Client: My target is a DUF2794 domain-containing protein from Alphaproteobacteria: MLAQGESENVSQRAPQRGGATVFSRAELSKIFSIYGQFVAAGEWRDYAIDHLRDAAVFSVFRRASEMPLYRIEKRPKLAARQGAWVVVSMSGAILKRGHDLAQVLRVFDRKRLRLAD

My starting minibinder is: MSIRGRYRLVYRDENGKVNATNAVIIDDTLWVVFVIEKNGKKYTVLLEIDLKNKKVKVTVEEVKQ

Folding the sequences together gives this model.
């Protein structure tokens, strides 16, 4: 199954394309759902998506001030450890990581965000 | 290899306010997120437009207070 790292000479499994880590459609659907809620609340106004070799990164911004407020990262090499999903704050602190994207995205729950921060 | 598309949608809502949102194409799917407000309630609208298969999925969610 994982061509994943061991590949026959052309490894590809884990949703990667040409050596990049990518978000799947189902993953993007979940991420954009949270993004839309925060856009509607006036807290986020823009995003960027980067598909990199070891990570796919969804960055959210309050506005064109250029510093992302948060990053939602998919890092497949961590899947067997603490999980492939990480949410990182602007300061670089890891706010939540885990194996299941939907659970990690709950860090953005309004009650939870206000109580835990 | 990174694949990105970036489009900016600009629209005028029913109150005359100009709004803008970004849209991207990833793997032949156009992703659009925007917000509608009606009678004091806000809704997010997510469009997943599959350009290869010519299908669209629309998800509408009310924004909780």
């Amino acid at each position: 199954m994982l061509a994943q790292g061991e590949s026959e000479n052309v490894s590809q499994r884990a949703p990667q394309r040409g050596g990049a880590t990518v978000f799947s459609r189902a993953e993007l659907s979940k991420i954009f759902s949270i993004y839309g809620q925060f856009v509607a609340a006036g807290e986020w106004r823009d995003y960027a998506i980067d598909h990199l070799r070891d990570a796919a990164v969804f960055s959210v911004f309050r506005r064109a001030s250029e510093m992302p407020l948060y990053r939602i990262e998919k890092r497949p090499k961590l899947a067997a450890r603490q999980g492939a999903w990480v949410v990182v704050s602007m300061s670089g602190a890891i706010l939540k990581r885990g194996h299941d994207l939907a659970q990690v995205l709950r860090v953005f729950d309004r009650k939870r965000l206000r109580l835990a921060d | 290899m990174s694949i990105r598309g970036r489009y900016r949608l600009v629209y005028r809502d029913e109150n005359g306010k100009v709004n803008a949102t970004n849209a991207v194409i990833i793997d032949d799917t156009l992703w659009v997120v925007f917000v509608i407000e009606k009678n004091g309630k806000k809704y997010t609208v997510l469009l997943e437009i599959d350009l290869k298969n010519k299908k669209v999925k629309v998800t509408v969610e009310e924004v909780k207070q």

How does it sit?

Consultant: Every structure and binding effect here is computed rather than measured. The binder's sheet lies against a target helix and the neighbouring strand. Binder W31, V33 and L46 surround target F32, while binder E48 and D50 form salt bridges with target R25. From here on, residues are the binder's unless marked as the target's.

Client: R6 grazes target D46, Y47 and A48; V35 meets target V39 and A40. Should I prioritize R6V with V35F?

Consultant: No, predicted binding falls. V6 makes no lasting contact, and F35 keeps only target A40. The ring may fit poorly, though either replacement could be responsible.

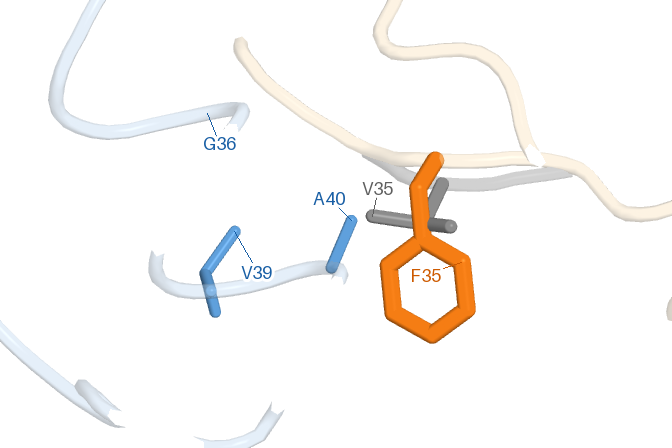
V35F beside target V39 and A40, with the old side chain gray, the new orange and target residues blue. Each close-up shows one of several predicted models, with close polar atoms joined by dashes; the discussion ignores those that don't recur across predictions.

Client: N22 hydrogen-bonds to target D46 and touches target Y47; E48 bonds with target R25 and S29. Is binding preserved with N22Y and E48W?

Consultant: No, predicted binding is greatly reduced. The binder cannot be placed reliably, so blaming lost polar bonds is only a guess.

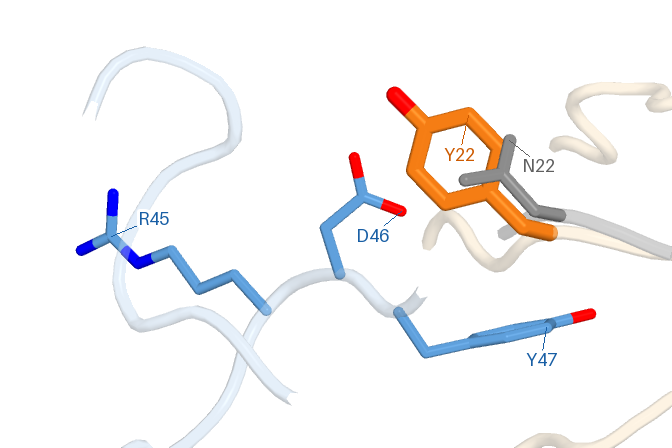
N22Y near target R45, D46 and Y47.

Client: D27 pairs with target R17; E61 hydrogen-bonds to target S33 and Q37. True or false: D27W with E61Q weakens binding.

Consultant: True, it is predicted to be weaker. W27 lies against target F23, S24, R25 and L28, and T29 bonds to target R25, but Q61 only skims its partners. The gains apparently cannot repay the lost bonds.

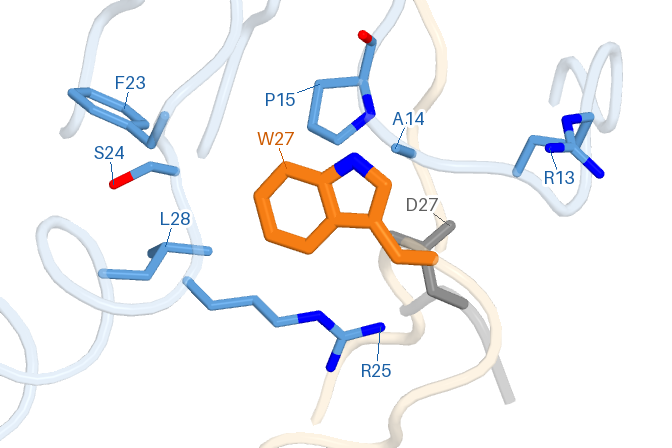
D27W near target F23, S24, R25 and L28.

Client: D13 has no stable contact; W31 covers target R25, L28, S29 and F32. How does binding shift with D13S and W31Y?

Consultant: Downward, in the prediction. S13 stays free and Y31 loses target S29, while N22 releases target D46 and V35 releases target V39. These losses may add up, but neither replacement is isolated.

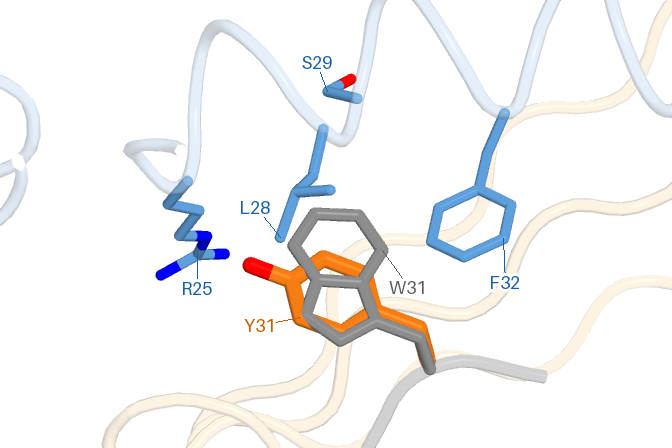
W31Y beside target R25, L28, S29 and F32.

Client: Neither S2 nor G5 holds the target steadily. Should I prioritize S2R with G5P?

Consultant: Yes, predicted binding rises, and this design becomes the incumbent. R2 touches target A48 and forms a salt bridge with target D50; P5 rests against target Y47. Charge pairing and a stiffer loop plausibly secure this end.

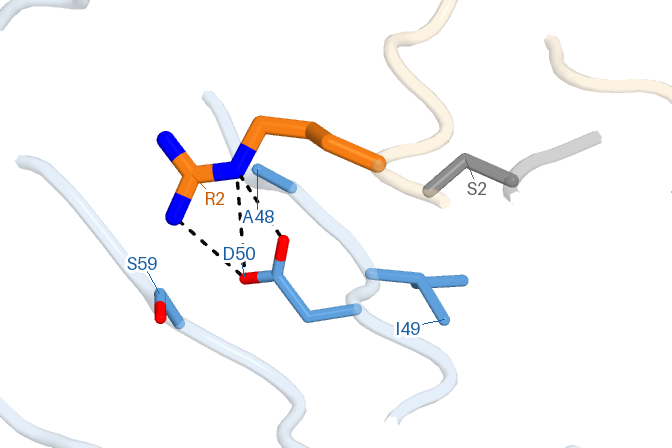
S2R near target A48 and D50, with the old binder overlaid on the new pose.

Client: D28 is unengaged, T44 meets target G36 and Q37, and E61 bonds to target S33. Is binding preserved with D28G, T44S and E61T?

Consultant: Yes, predicted binding is essentially preserved; the incumbent stays. S44 adds a hydrogen bond to target G36's backbone, T61 touches target Q37, and V33 and V35 gain packing, perhaps offsetting the lost bond.

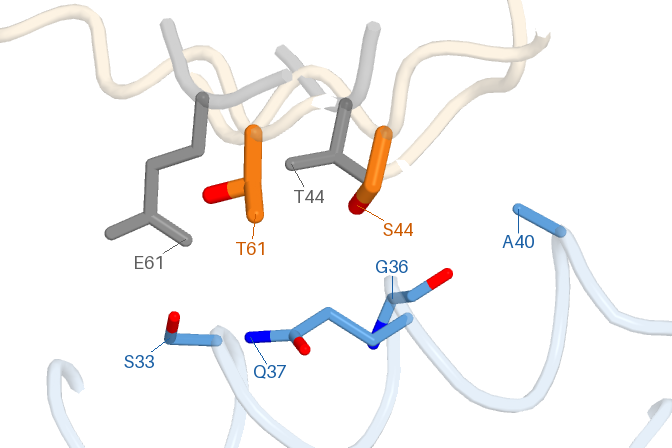
T44S and E61T beside target S33, G36 and Q37.

Client: P5 meets target Y47, D27 now pairs with target R13, and K64 grazes target Q37. True or false: P5I, D27E and K64F weaken binding.

Consultant: True, as modelled. F64's backbone bonds to target Q37, but I5 disengages and E27 loses the salt bridge. The binder shifts, gaining some contacts but breaking backbone bonds from M1 and I3 to target H51 and I49, probably a costly trade.

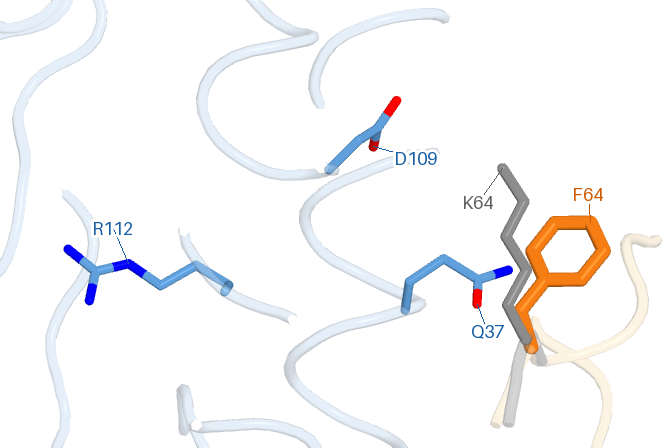
K64F near target Q37, D109 and R112.

Client: T29 has no regular partner, and K57 brushes target R25. How does binding shift with T29I and K57E?

Consultant: Predicted binding shifts upward, making this the incumbent. I29 and E48 now lean against target R25, while E57 still only brushes it. Isoleucine likely suits arginine's hydrocarbon stem, and the charge reversal may help at a distance.

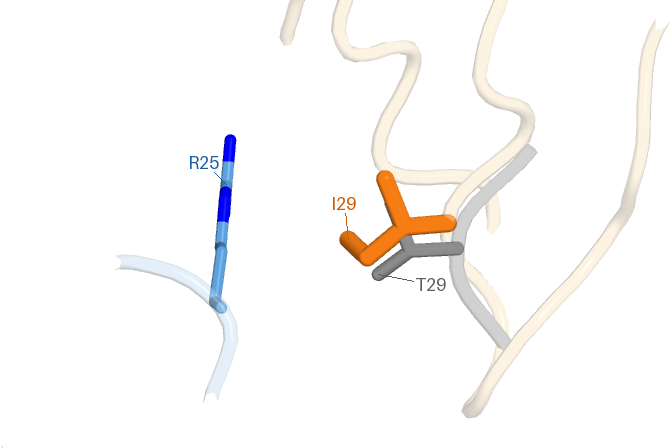
T29I beside target R25.

Client: R2 engages target A48 and D50; E48 engages target R25 and S29. Should I prioritize R2E with E48F?

Consultant: No, predicted binding falls sharply. E2 puts a negative charge beside target D50, and F48 touches target R25 without polar bonds. Repulsion and lost salt bridges probably both contribute.

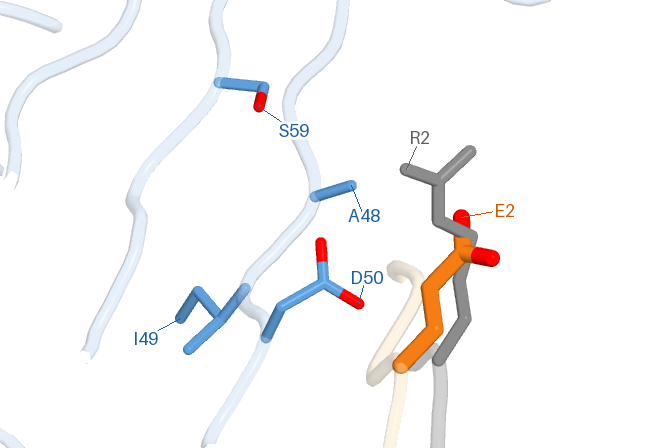
R2E near target A48 and D50.

Client: I3 pairs backbones with target I49; K42 bonds to target A40's backbone. Is binding preserved with I3R and K42R?

Consultant: No, it is predicted to be far weaker. No dependable arrangement emerges, so contacts cannot explain why.

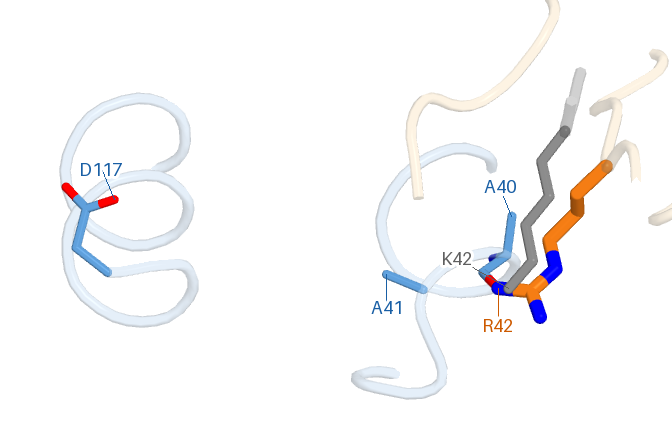
K42R near target A40, A41 and D117.

Client: I3 has that backbone bond, and Q65 is free. True or false: I3F with Q65H weakens binding.

Consultant: True, computed binding weakens. F3 keeps the bond and touches target I49 and H51; H65 stays free. I26 trades target L28 for target I49, so the ring may disturb nearby packing.

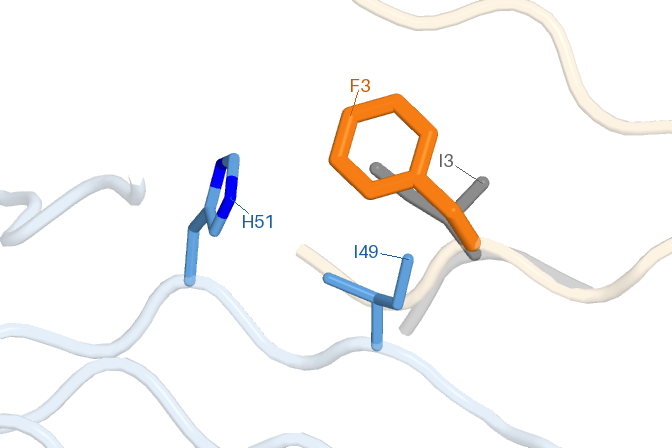
I3F beside target I49 and H51.

Client: I29 and D50 engage target R25, and W31 spans target R25, L28, S29 and F32. How does binding shift with I29N, W31S and D50P?

Consultant: Steeply downward, by prediction. N29 hardly reaches target R25, S31 keeps only target F32, and P50 loses the salt bridge. The grip on the helix seems dismantled, and proline may also distort its strand.

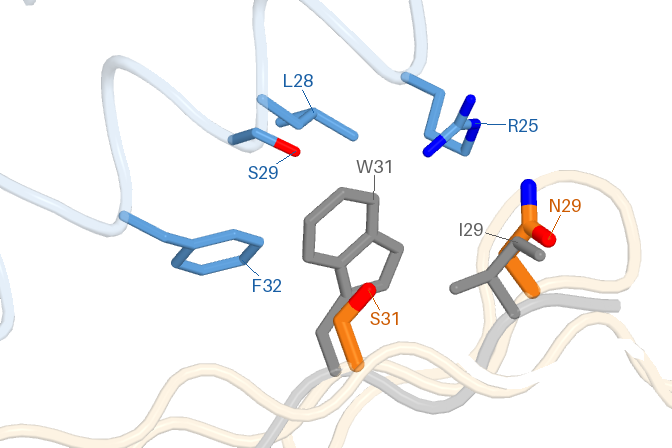
W31S and I29N near target R25, L28, S29 and F32.

Client: R2 engages target A48 and D50; L46 meets target S29 and F32. Should I prioritize R2A with L46Y?

Consultant: No, expected binding falls heavily. A2 offers target D50 only a backbone bond. Y46 reaches target F32, S33 and G36, but M1, I3 and P5 lose their hold on the target strand, which new bonds elsewhere apparently cannot offset.

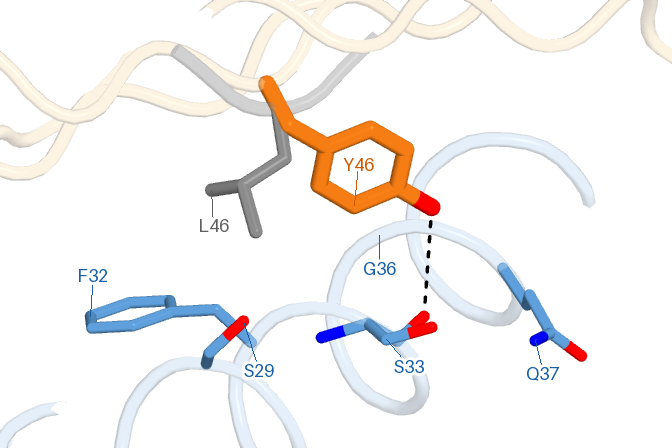
L46Y beside target S29, F32, S33 and G36.

Client: M1 pairs backbones with target H51, D28 is unengaged, and E61 bonds to target S33 and Q37. Is binding preserved with M1Q, D28G and E61S?

Consultant: Preserved and improved, in the prediction; this becomes the incumbent. I3 gains packing against target I49, yet Q1 and S61 make only glancing contact, G28 stays free, and D50 loses its bridge to target R25. The contacts don't readily explain the gain.

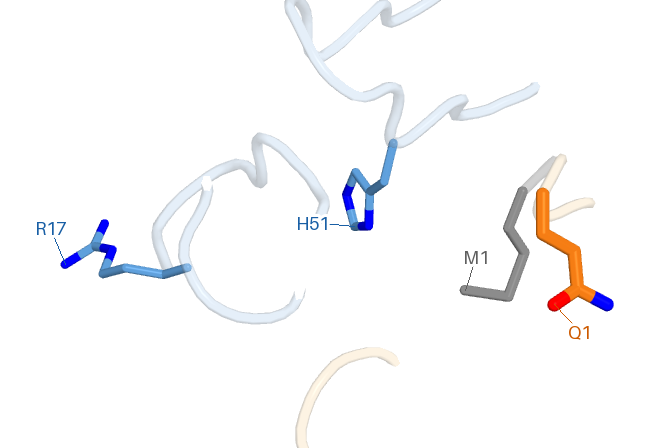
M1Q near target R17 and H51.

Client: R8 has no lasting contact, W31 covers its helix patch, and T44 meets target G36 and Q37. True or false: R8P, W31Y and T44S weaken binding.

Consultant: True, modelled binding weakens. Y31 loses target R25 and S29, and S44 loses target Q37. P8 remains unengaged but may disrupt the sheet, since proline lacks a backbone hydrogen-bond donor.

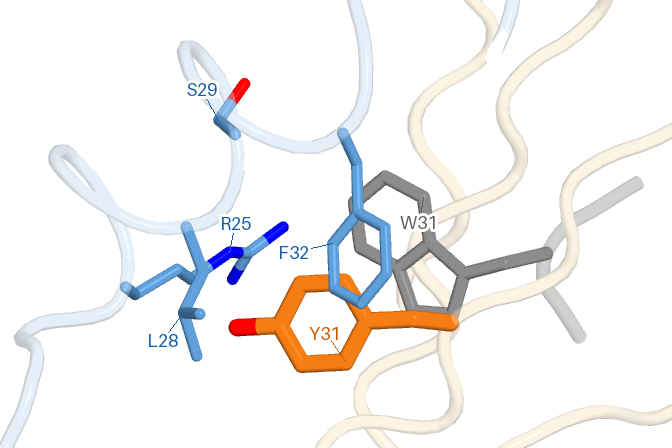
W31Y with target R25, L28, S29 and F32.

Client: A20 is free, and W31 covers that same patch. How does binding shift with A20E and W31Y?

Consultant: Predicted binding hardly shifts, and the incumbent stays. E20 is free too, while Y31 retains target L28 and F32. A smaller aromatic ring may suffice, unless E20 compensates.

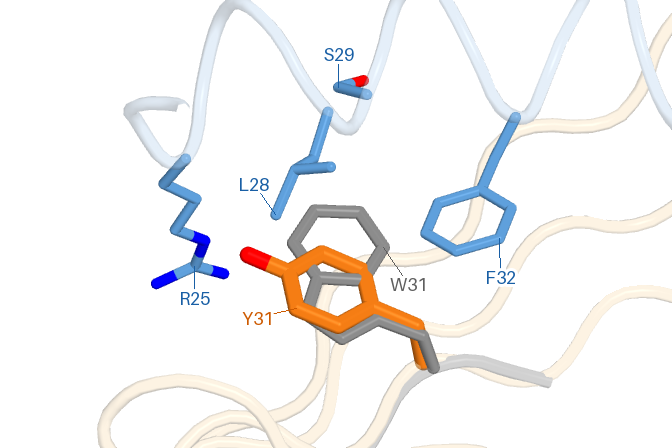
W31Y near target R25, L28, S29 and F32.

Client: I3 both bonds to and rests against target I49; W31 sits as before. Should I prioritize I3W with W31Y?

Consultant: No, predicted binding plunges. Y31 again keeps target L28 and F32, but W3 loses the backbone bond. Since the previous design tolerates W31Y, bulk at position 3 is the likelier cause.

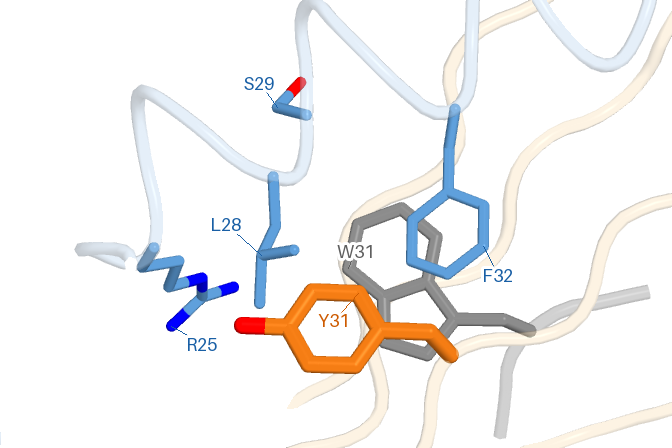
W31Y alongside target R25, L28, S29 and F32.

Client: P5 rests against target Y47, and Q65 is unengaged. Is binding preserved with P5F and Q65K?

Consultant: No, computed binding is greatly reduced. Neither new residue holds the target, and R2 and I3 lose packing against target A48 and I49. Proline may shape the loop that positions them.

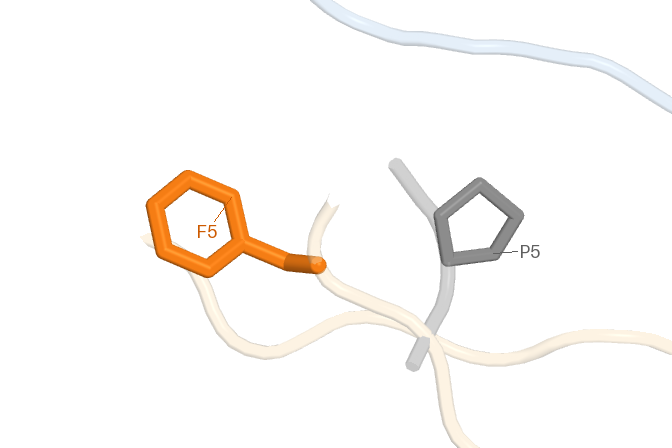
P5F, with the old binder overlaid on the new pose.

Client: Which design is best overall?

Consultant: The incumbent carrying M1Q, S2R, G5P, D28G, T29I, K57E and E61S. Its interface is confidently modelled, and it is predicted to bind far better than the start: QRIRPRYRLVYRDENGKVNATNAVIIDGILWVVFVIEKNGKKYTVLLEIDLKNKKVEVTVSEVKQ

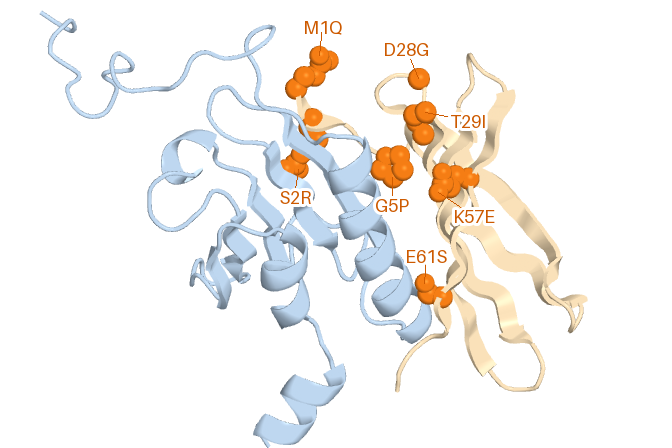
The final complex, target pale blue and binder pale orange, with side chains that differ from the start as orange spheres.

Client: What does this target want from a binder?

Consultant: Replacements come in groups here, so individual roles are inferred. Along the target strand, the predictions favor positive R2 facing target D50, I3 pairing backbones with target I49, and P5 against target Y47.

Along the helix, they favor an aromatic residue at 31 over target L28 and F32, supported by aliphatic I26, V33 and L46. Target R25 suits hydrophobic I29 and acidic E48, which also bonds to target S29. Farther along, compact V35 and T44 cover the helix, and K42 bonds to target A40's backbone.

The predictions disfavor losing the charge at 2, arginine or aromatics at 3, larger hydrophobics at 5, aromatics at 35, 46 or 48, and prolines within strands.